# Fitting a minibinder to a LeuA regulatory domain

A protein surface that mixes exposed backbone, greasy side chains and charges poses a chemical problem: a binder has to cover the nonpolar parts while replacing the water it strips from the polar ones. Here that surface belongs to a mycobacterial protein containing the allosteric (dimerisation) domain of LeuA, 2-isopropylmalate synthase.

Target sequence: MPYLASTTPPPSTLVDAALPRGLRDRTAGMSWEAVLAAHGPTVGPLRLSGWKSSEPRHQGRRPWLGHRKFQATLAIGDLICNASVAAGGPVAALTEMLYEHGFPVEMLEFHQRDAGTQTVTFVHGSNGLRDEWAVGWDSDATQSALRAVVACANRVCA

Starting binder, 64 residues: MKKKLKKKLKKNFNGPVALGDMLFMKDRKNKVSVDVWPDGTIKAGAKTEKLEKLLEKLIEEAMR

A model of the two together, with the target as the first chain:
């Protein structure tokens, strides 16, 4: 199955009406569809096309952020890169991979809501110069969070 | 109770602590990370497995 096969956005009726306050303040007067278009997975140089985590814990030498191995396929424009990082969890792994590939982003807020069969993730992130909100979704909670982080990285580094 | 945990993490580590339905912290200088998911899952990263397990236990206790 393609990694990105689940791309249908959740309808507004299935998402809790309580958008995170910071996002709501920046999107006042916008429809849900407009919010998704402006802050969702968008066309940008960075795309996540593959993700894999090791189970059980990886016993690598000189661990950086922990002992679980994570692998990703990143598309940066037309370039395809494979990344591997030892970390404690998937968000730490992805943000480290992004940092190493020129997309530094620090997370300031994380919110996650059930939306029927999907999970919606809202992130507020910064690269030290700009801060942006982004939205991601997927049926898997981890993938939902990763998509939001990628969207955020594209927005803060644009 | 996440606010109290955020305060402790900010006091002891270098790096922003993301708070919301999920808590996330990554300290590149001290090589530590923590994420707490809405379902209560706790994942910590540190230089040794002993420190990782200690962090996860302490966070688990702080979330009780």
């Amino acid at each position: 199955m393609p990694y990105l096969a689940s791309t249908t956005p959740p309808p507004s009726t299935l998402v809790d009406a309580a958008l995170p306050r910071g996002l709501r303040d920046r999107t006042a007067g916008m429809s849900w569809e407009a919010v998704l278009a402006a802050h969702g997975p968008t066309v940008g140089p960075l795309r996540l096309s593959g993700w894999k985590s090791s189970e059980p814990r990886h016993q690598g030498r000189r661990p950086w952020l922990g002992h679980r191995k994570f692998q990703a396929t990143l598309a940066i424009g037309d370039l395809i890169c494979n990344a591997s990082v030892a970390a404690g969890g998937p968000v730490a792994a992805l943000t480290e991979m992004l940092y190493e590939h020129g997309f530094p982003v620090e997370m300031l807020e994380f919110h996650q809501r059930d939306a029927g069969t999907q999970t919606v993730t809202f992130v507020h992130g910064s690269n030290g110069l700009r801060d942006e909100w982004a939205v991601g979704w997927d049926s898997d909670a981890t993938q939902s969070a990763l998509r939001a982080v990628v969207a955020c990285a594209n927005r803060v580094c644009a | 109770m996440k606010k109290k945990l955020k305060k402790k993490l900010k006091k002891n580590f270098n790096g922003p602590v993301a708070l919301g339905d999920m808590l996330f912290m990554k300290d590149r200088k001290n090589k530590v990370s923590v994420d707490v998911w809405p379902d209560g899952t706790i994942k910590a990263g540190a230089k040794t497995e002993k420190l990782e397990k200690l962090l996860e236990k302490l966070i688990e206790e702080a979330m009780r």

Every structure and outcome here is computed, and none comes from a binding measurement. Each design mutates the best design so far and is compared with it.

## Design 1: G20N

In the presence of G20N, predicted binding appears greatly diminished. Binder G20 lies in a loop that runs along a target strand, and only grazes target F110 and H111. With asparagine there, the binder cannot be placed reliably. Glycine may permit a close approach or a backbone bend that a side chain hinders.

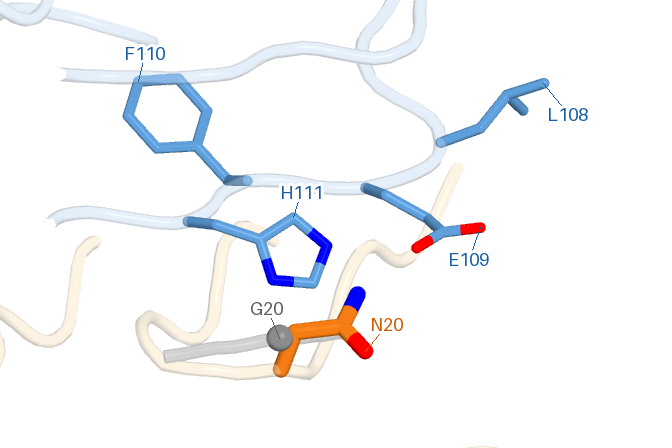
G20N beside target L108, E109, F110 and H111, with the old side chain gray, the new one orange and target residues blue. Dashes in these pictures mark polar contacts in a single prediction; a bond that most other predictions lack is treated as absent in the text.

## Design 2: K31Y

Next comes K31Y, and predicted affinity worsens sharply. K31, in the binder's second strand, rests against target W64. An aromatic ring might seem a natural partner for tryptophan, but tyrosine is wider and stiffer than lysine and removes a charge. No dependable complex emerges to show which difference matters.

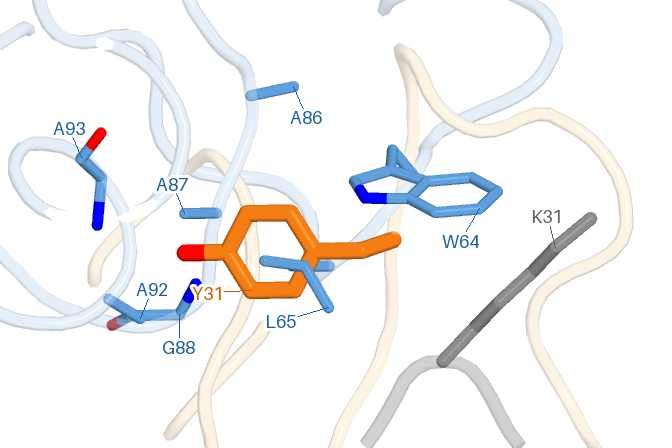
K31Y overlaid on the earlier pose, near target W64, L65 and A86 to G88.

## Design 3: M22F, A46M, E49R

Here M22F, A46M and E49R lower predicted binding steeply. Binder loop residue M22 packs against target F110 and pairs with its backbone. A46, in the third strand, brushes target L65 and G66, while E49, in the second helix, leans on target H67. The variant adds bulk and reverses a charge, and its uncertain placement cannot be pinned on any one mutation.

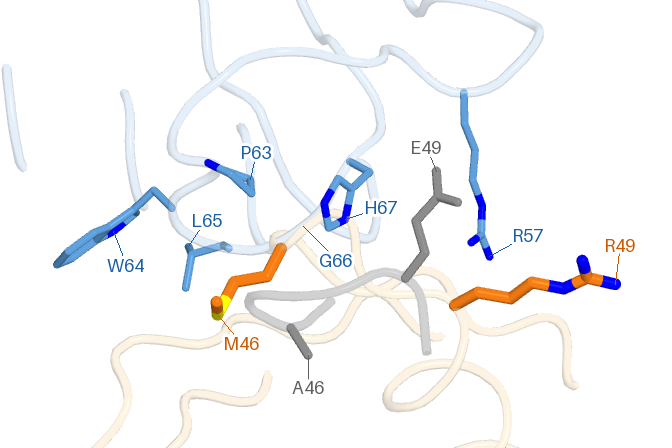
E49R and A46M overlaid on the earlier pose, near target R57 and P63 to H67.

## Design 4: G20Q

Carrying G20Q, the design is predicted to be a much weaker binder than the best design so far. Glutamine holds its amide farther from the backbone than asparagine does, yet again no convincing arrangement forms beside target F110 and H111. Extra reach apparently does not help.

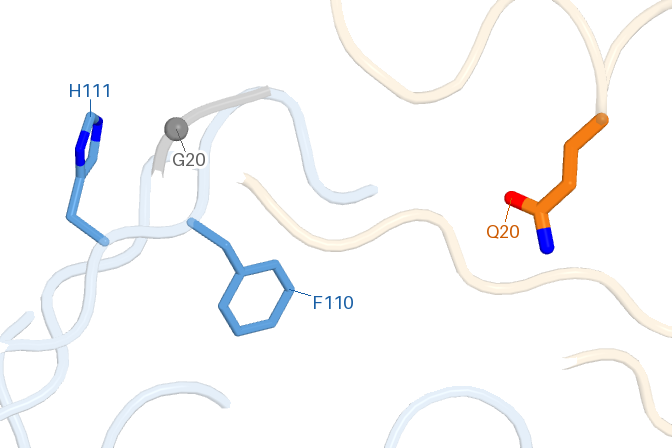
G20Q overlaid on the earlier pose, beside target F110 and H111.

## Design 5: L19A, D35L, K47R

Under L19A, D35L and K47R, modelled binding is far worse. Binder L19 makes a backbone hydrogen bond to target L108, which alanine could in principle keep. D35, in the second strand, skims target G89 and P90, and loop residue K47 skims target P63 and H67. These light contacts do not explain why the variant has no trustworthy fit.

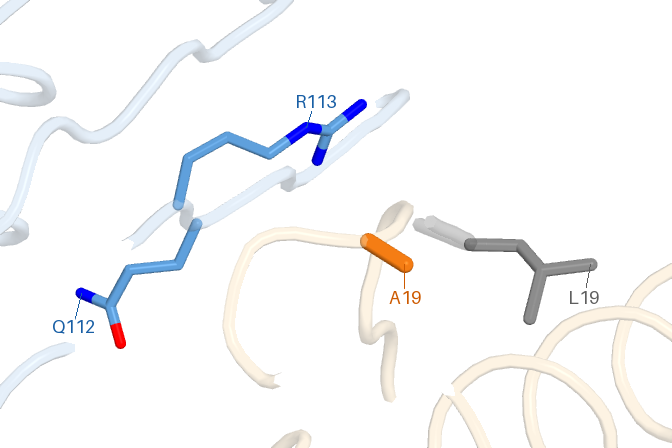
L19A overlaid on the earlier pose, with target Q112 and R113.

## Design 6: A18S

Against the target, the A18S variant is predicted to perform far worse than the best design so far. Binder loop residue A18 nestles against target M107, L108 and E109. Serine adds only a hydroxyl, but the binder's position becomes uncertain. That polar group may lack a suitable partner in this setting.

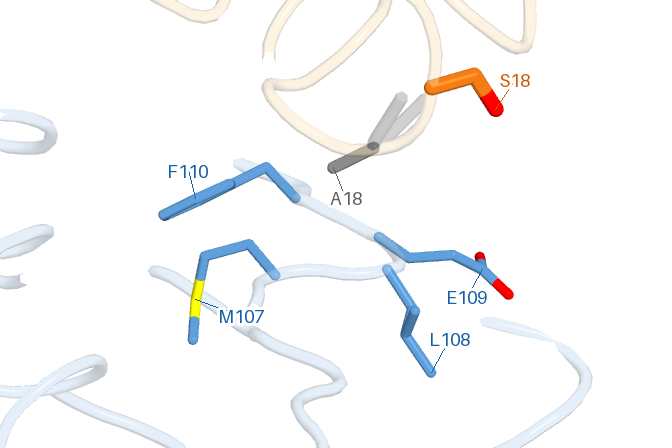
A18S overlaid on the earlier pose, beside target M107 to F110.

## Design 7: P38G

In the presence of P38G, predicted binding appears diminished. Binder P38 hardly reaches target Q112, but it follows W37, which sits against target V91, Q112, T142 and A145. Replacing rigid proline with flexible glycine might loosen that support, although the variant's placement is too unsure to confirm it.

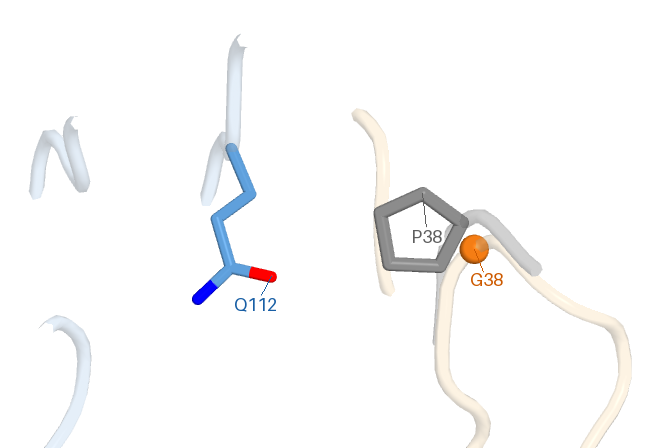
P38G beside target Q112.

## Design 8: R28H, A44S, A46V

With R28H, A44S and A46V, predicted affinity worsens greatly. Binder loop residue R28 forms a salt bridge with target E96 and lies against Y99. Histidine, shorter and mostly neutral, would struggle to do the same. In the binder's third strand, A44 lightly touches target R68 and G88, and A46 target L65 and G66. No reliable complex results, and any of the mutations could be responsible.

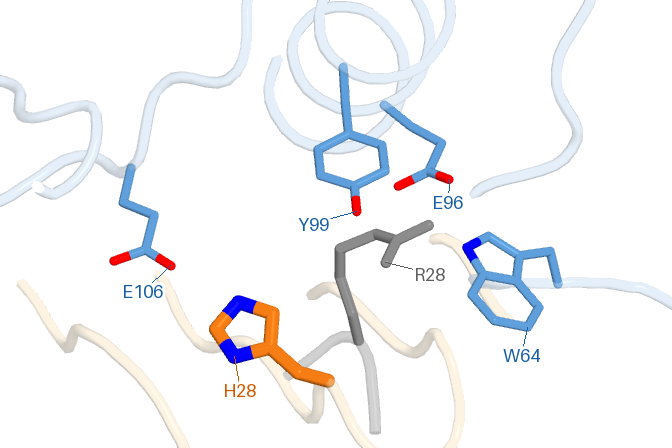
R28H overlaid on the earlier pose, with target W64, E96, Y99 and E106.

## Design 9: A18S, L19E, G45E

Here A18S, L19E and G45E raise predicted binding greatly. Binder G45, in the third strand, only brushed target L65, G66 and G88. E45 packs against target H67, A87 and G88 and hydrogen-bonds to the G88 backbone. Binder E19 keeps the backbone bond to target L108, adds one to F110 and rests on E109, while S18 now packs only against E109.

Elsewhere, binder I42 settles on target W64, A44 pairs with the W64 backbone, and K26 bonds to the backbone of target A92. Binder E49 and E52 stop packing against target H67.

Better backbone pairing on both sides of the site plausibly explains the gain, but no single mutation can take the credit. A18S alone was strongly unfavorable, so its effect may depend on its companions, or they may outweigh it. All three mutations are carried forward.

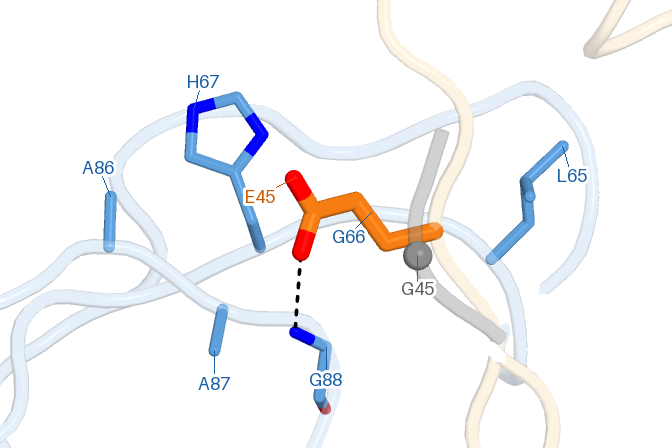
G45E among target L65 to H67 and A86 to G88.

## Design 10: G20S

Carrying G20S, the design is expected to bind much more weakly than the best design so far. Even serine, next to target F110 and H111, leaves the binder without a credible position. This suggests that the difficulty lies in giving up glycine, and goes beyond the bulk of an amide.

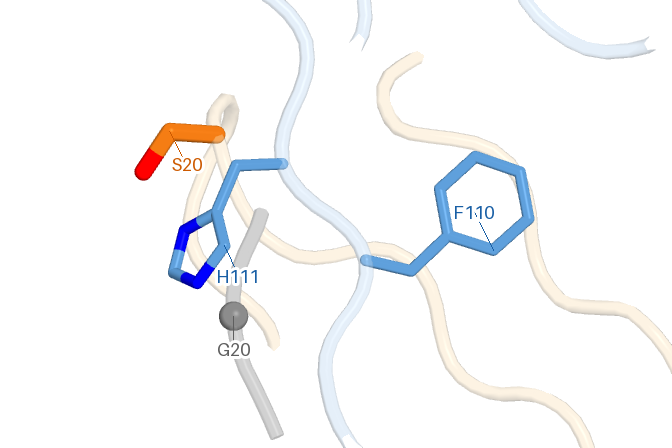
G20S overlaid on the earlier pose, beside target F110 and H111.

## Design 11: P16N, D21Y, W37I

Under P16N, D21Y and W37I, computed binding is far worse. Binder loop residue P16 rests on target E106. D21 bonds to the backbone of target F110 and Q112, packs against H111 and forms a salt bridge with R113, which neutral tyrosine cannot make. Isoleucine offers less surface than W37 for covering target V91, Q112, T142 and A145. The complex is poorly defined, and these possible costs cannot be separated.

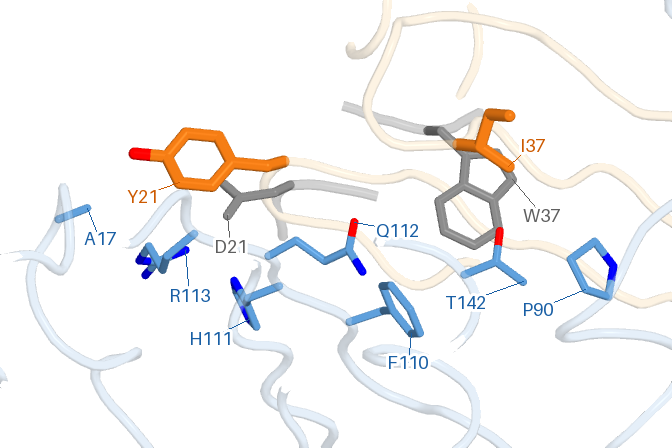
D21Y and W37I with target P90, F110 to R113 and T142.

## Design 12: E19G, F24A, S33K

Against the target, the E19G, F24A and S33K variant is predicted to fall far short of the best design so far. Glycine removes the side chain lying on target E109 and may slacken the backbone paired with L108 and F110. Alanine removes the first-strand ring that covers target V91, A92 and M107. Lysine adds length and charge where S33, in the second strand, grazes target G88 and A92. Each could contribute to the absence of a dependable fit.

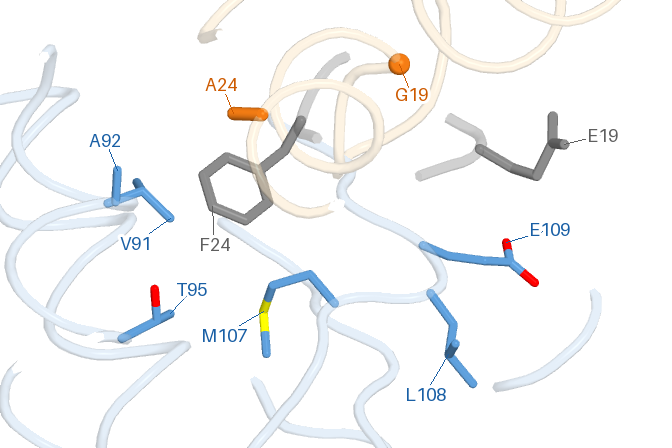
E19G and F24A overlaid on the earlier pose, near target V91, A92, T95 and M107 to E109.

## Design 13: K43F

In the presence of K43F, predicted binding appears enhanced. K43, in the binder's third strand, packed against target G89, whereas F43 spreads over G88, G89 and P90. Glycines leave their backbone exposed and proline offers a nonpolar ring, so this patch plausibly suits a flat aromatic side chain. Binder M63 also meets target W64, as E56 leaves it. K43F is carried forward.

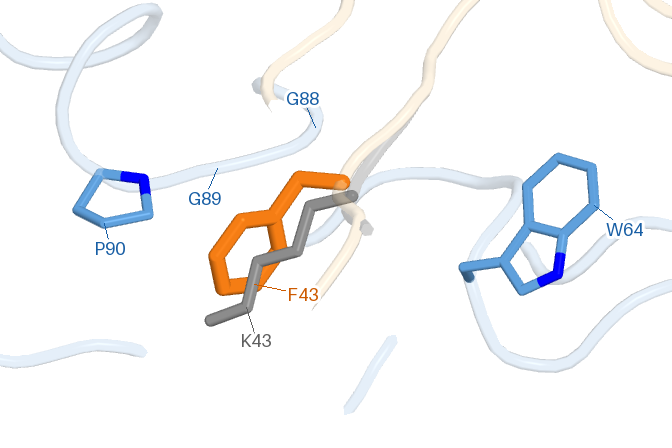
K43F with target W64, G88, G89 and P90.

## Design 14: V17I, S18T, R28Y

With V17I, S18T and R28Y, predicted affinity worsens. Binder V17 grazed target L108, and I17 makes no lasting contact. T18 packs against target M107 and L108 instead of E109. Y28 keeps neither arginine's salt bridge to target E96 nor its hydrogen bond and packing with Y99.

Binder K26 also loses its hydrogen bond to target T95 and its packing on E96, though P38 gains contact with target Q112. A weaker hold on the target helix is a likely cause, but R28Y is not tested alone.

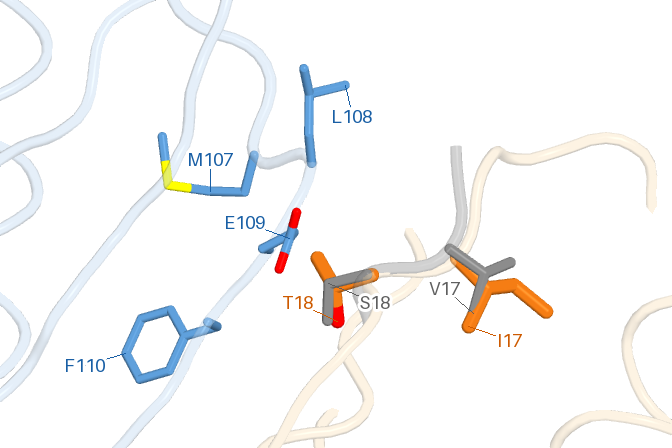
S18T and V17I beside target M107 to F110.

## Design 15: A44L

Here A44L lowers predicted binding sharply. Binder A44 packs against target W64 and pairs with the backbone of W64 and G66. Leucine keeps the packing but loses the hydrogen bonds, perhaps because its bulk holds the chains apart. Farther away, binder S18 leaves target E109, K26 stops packing on target E96, and R28 loses its hydrogen bond to target Y99.

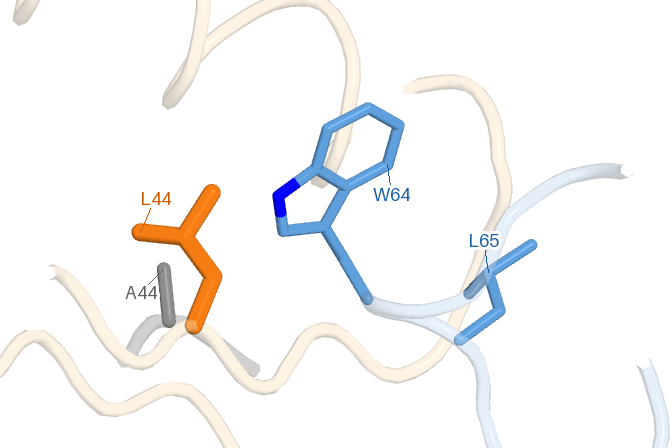
A44L beside target W64 and L65.

## Design 16: G20Q

Carrying G20Q, now on the updated sequence, the design is predicted to bind far more weakly than the best design so far. Q20 merely brushes target H111, and the binder shifts. Its neighbor E19 loses the backbone bonds to target L108 and F110 and the packing on E109. As the other substitutions here suggested, glycine probably lets this loop lie along the target strand.

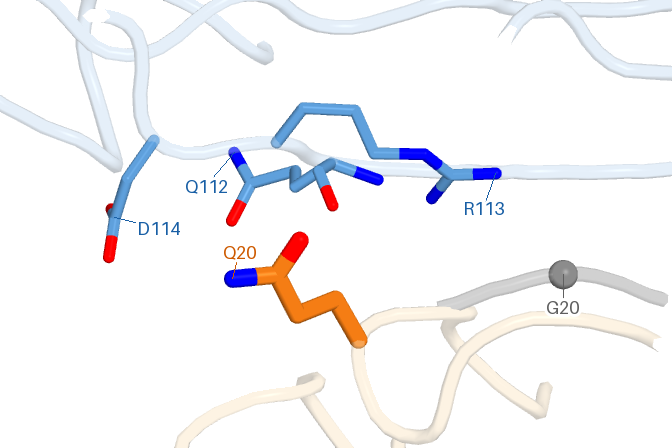
G20Q with target Q112, R113 and D114, the old binder overlaid on the new pose.

## What this target wants from a binder

The best design overall is design 13, carrying A18S, L19E, K43F and G45E. Its interface is modelled with confidence, and its predicted binding is far better than that of the start.

Final sequence: MKKKLKKKLKKNFNGPVSEGDMLFMKDRKNKVSVDVWPDGTIFAEAKTEKLEKLLEKLIEEAMR

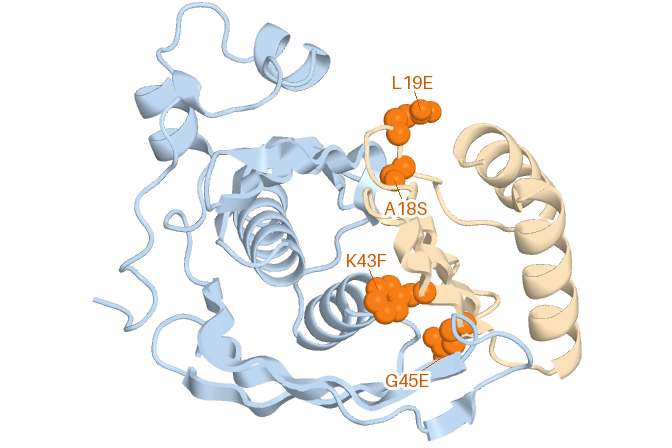
The final complex, with the target pale blue, the binder pale orange and side chains that differ from the start as orange spheres.

The predictions favor backbone pairing in two regions. Binder E19, D21 and M22 pair with the target strand at L108 and F110, with glycine kept at binder position 20. Binder A44 pairs with target W64 and G66, where its small side chain seems to suit the close approach. Beside it, the models favor an aromatic ring at 43 over target G88 to P90, and a glutamate at 45 reaching the G88 backbone, though that glutamate is never tested alone.

Large nonpolar side chains cover the greasy patches: binder F24 and W37 around target V91, and binder I42, I59 and M63 on target W64. Complementary charges complete the interface, with binder K26 and R28 facing target E96, binder D21 facing target R113, and binder E56 and E60 facing target R62. These roles rest on modelled contacts and combined mutations.

The predictions argue against replacing G20, putting leucine at 44, tyrosine at 31 or glycine at 38, and introducing A18S by itself. More tentatively, they discourage shrinking F24 or W37 and removing the charges of D21 and R28.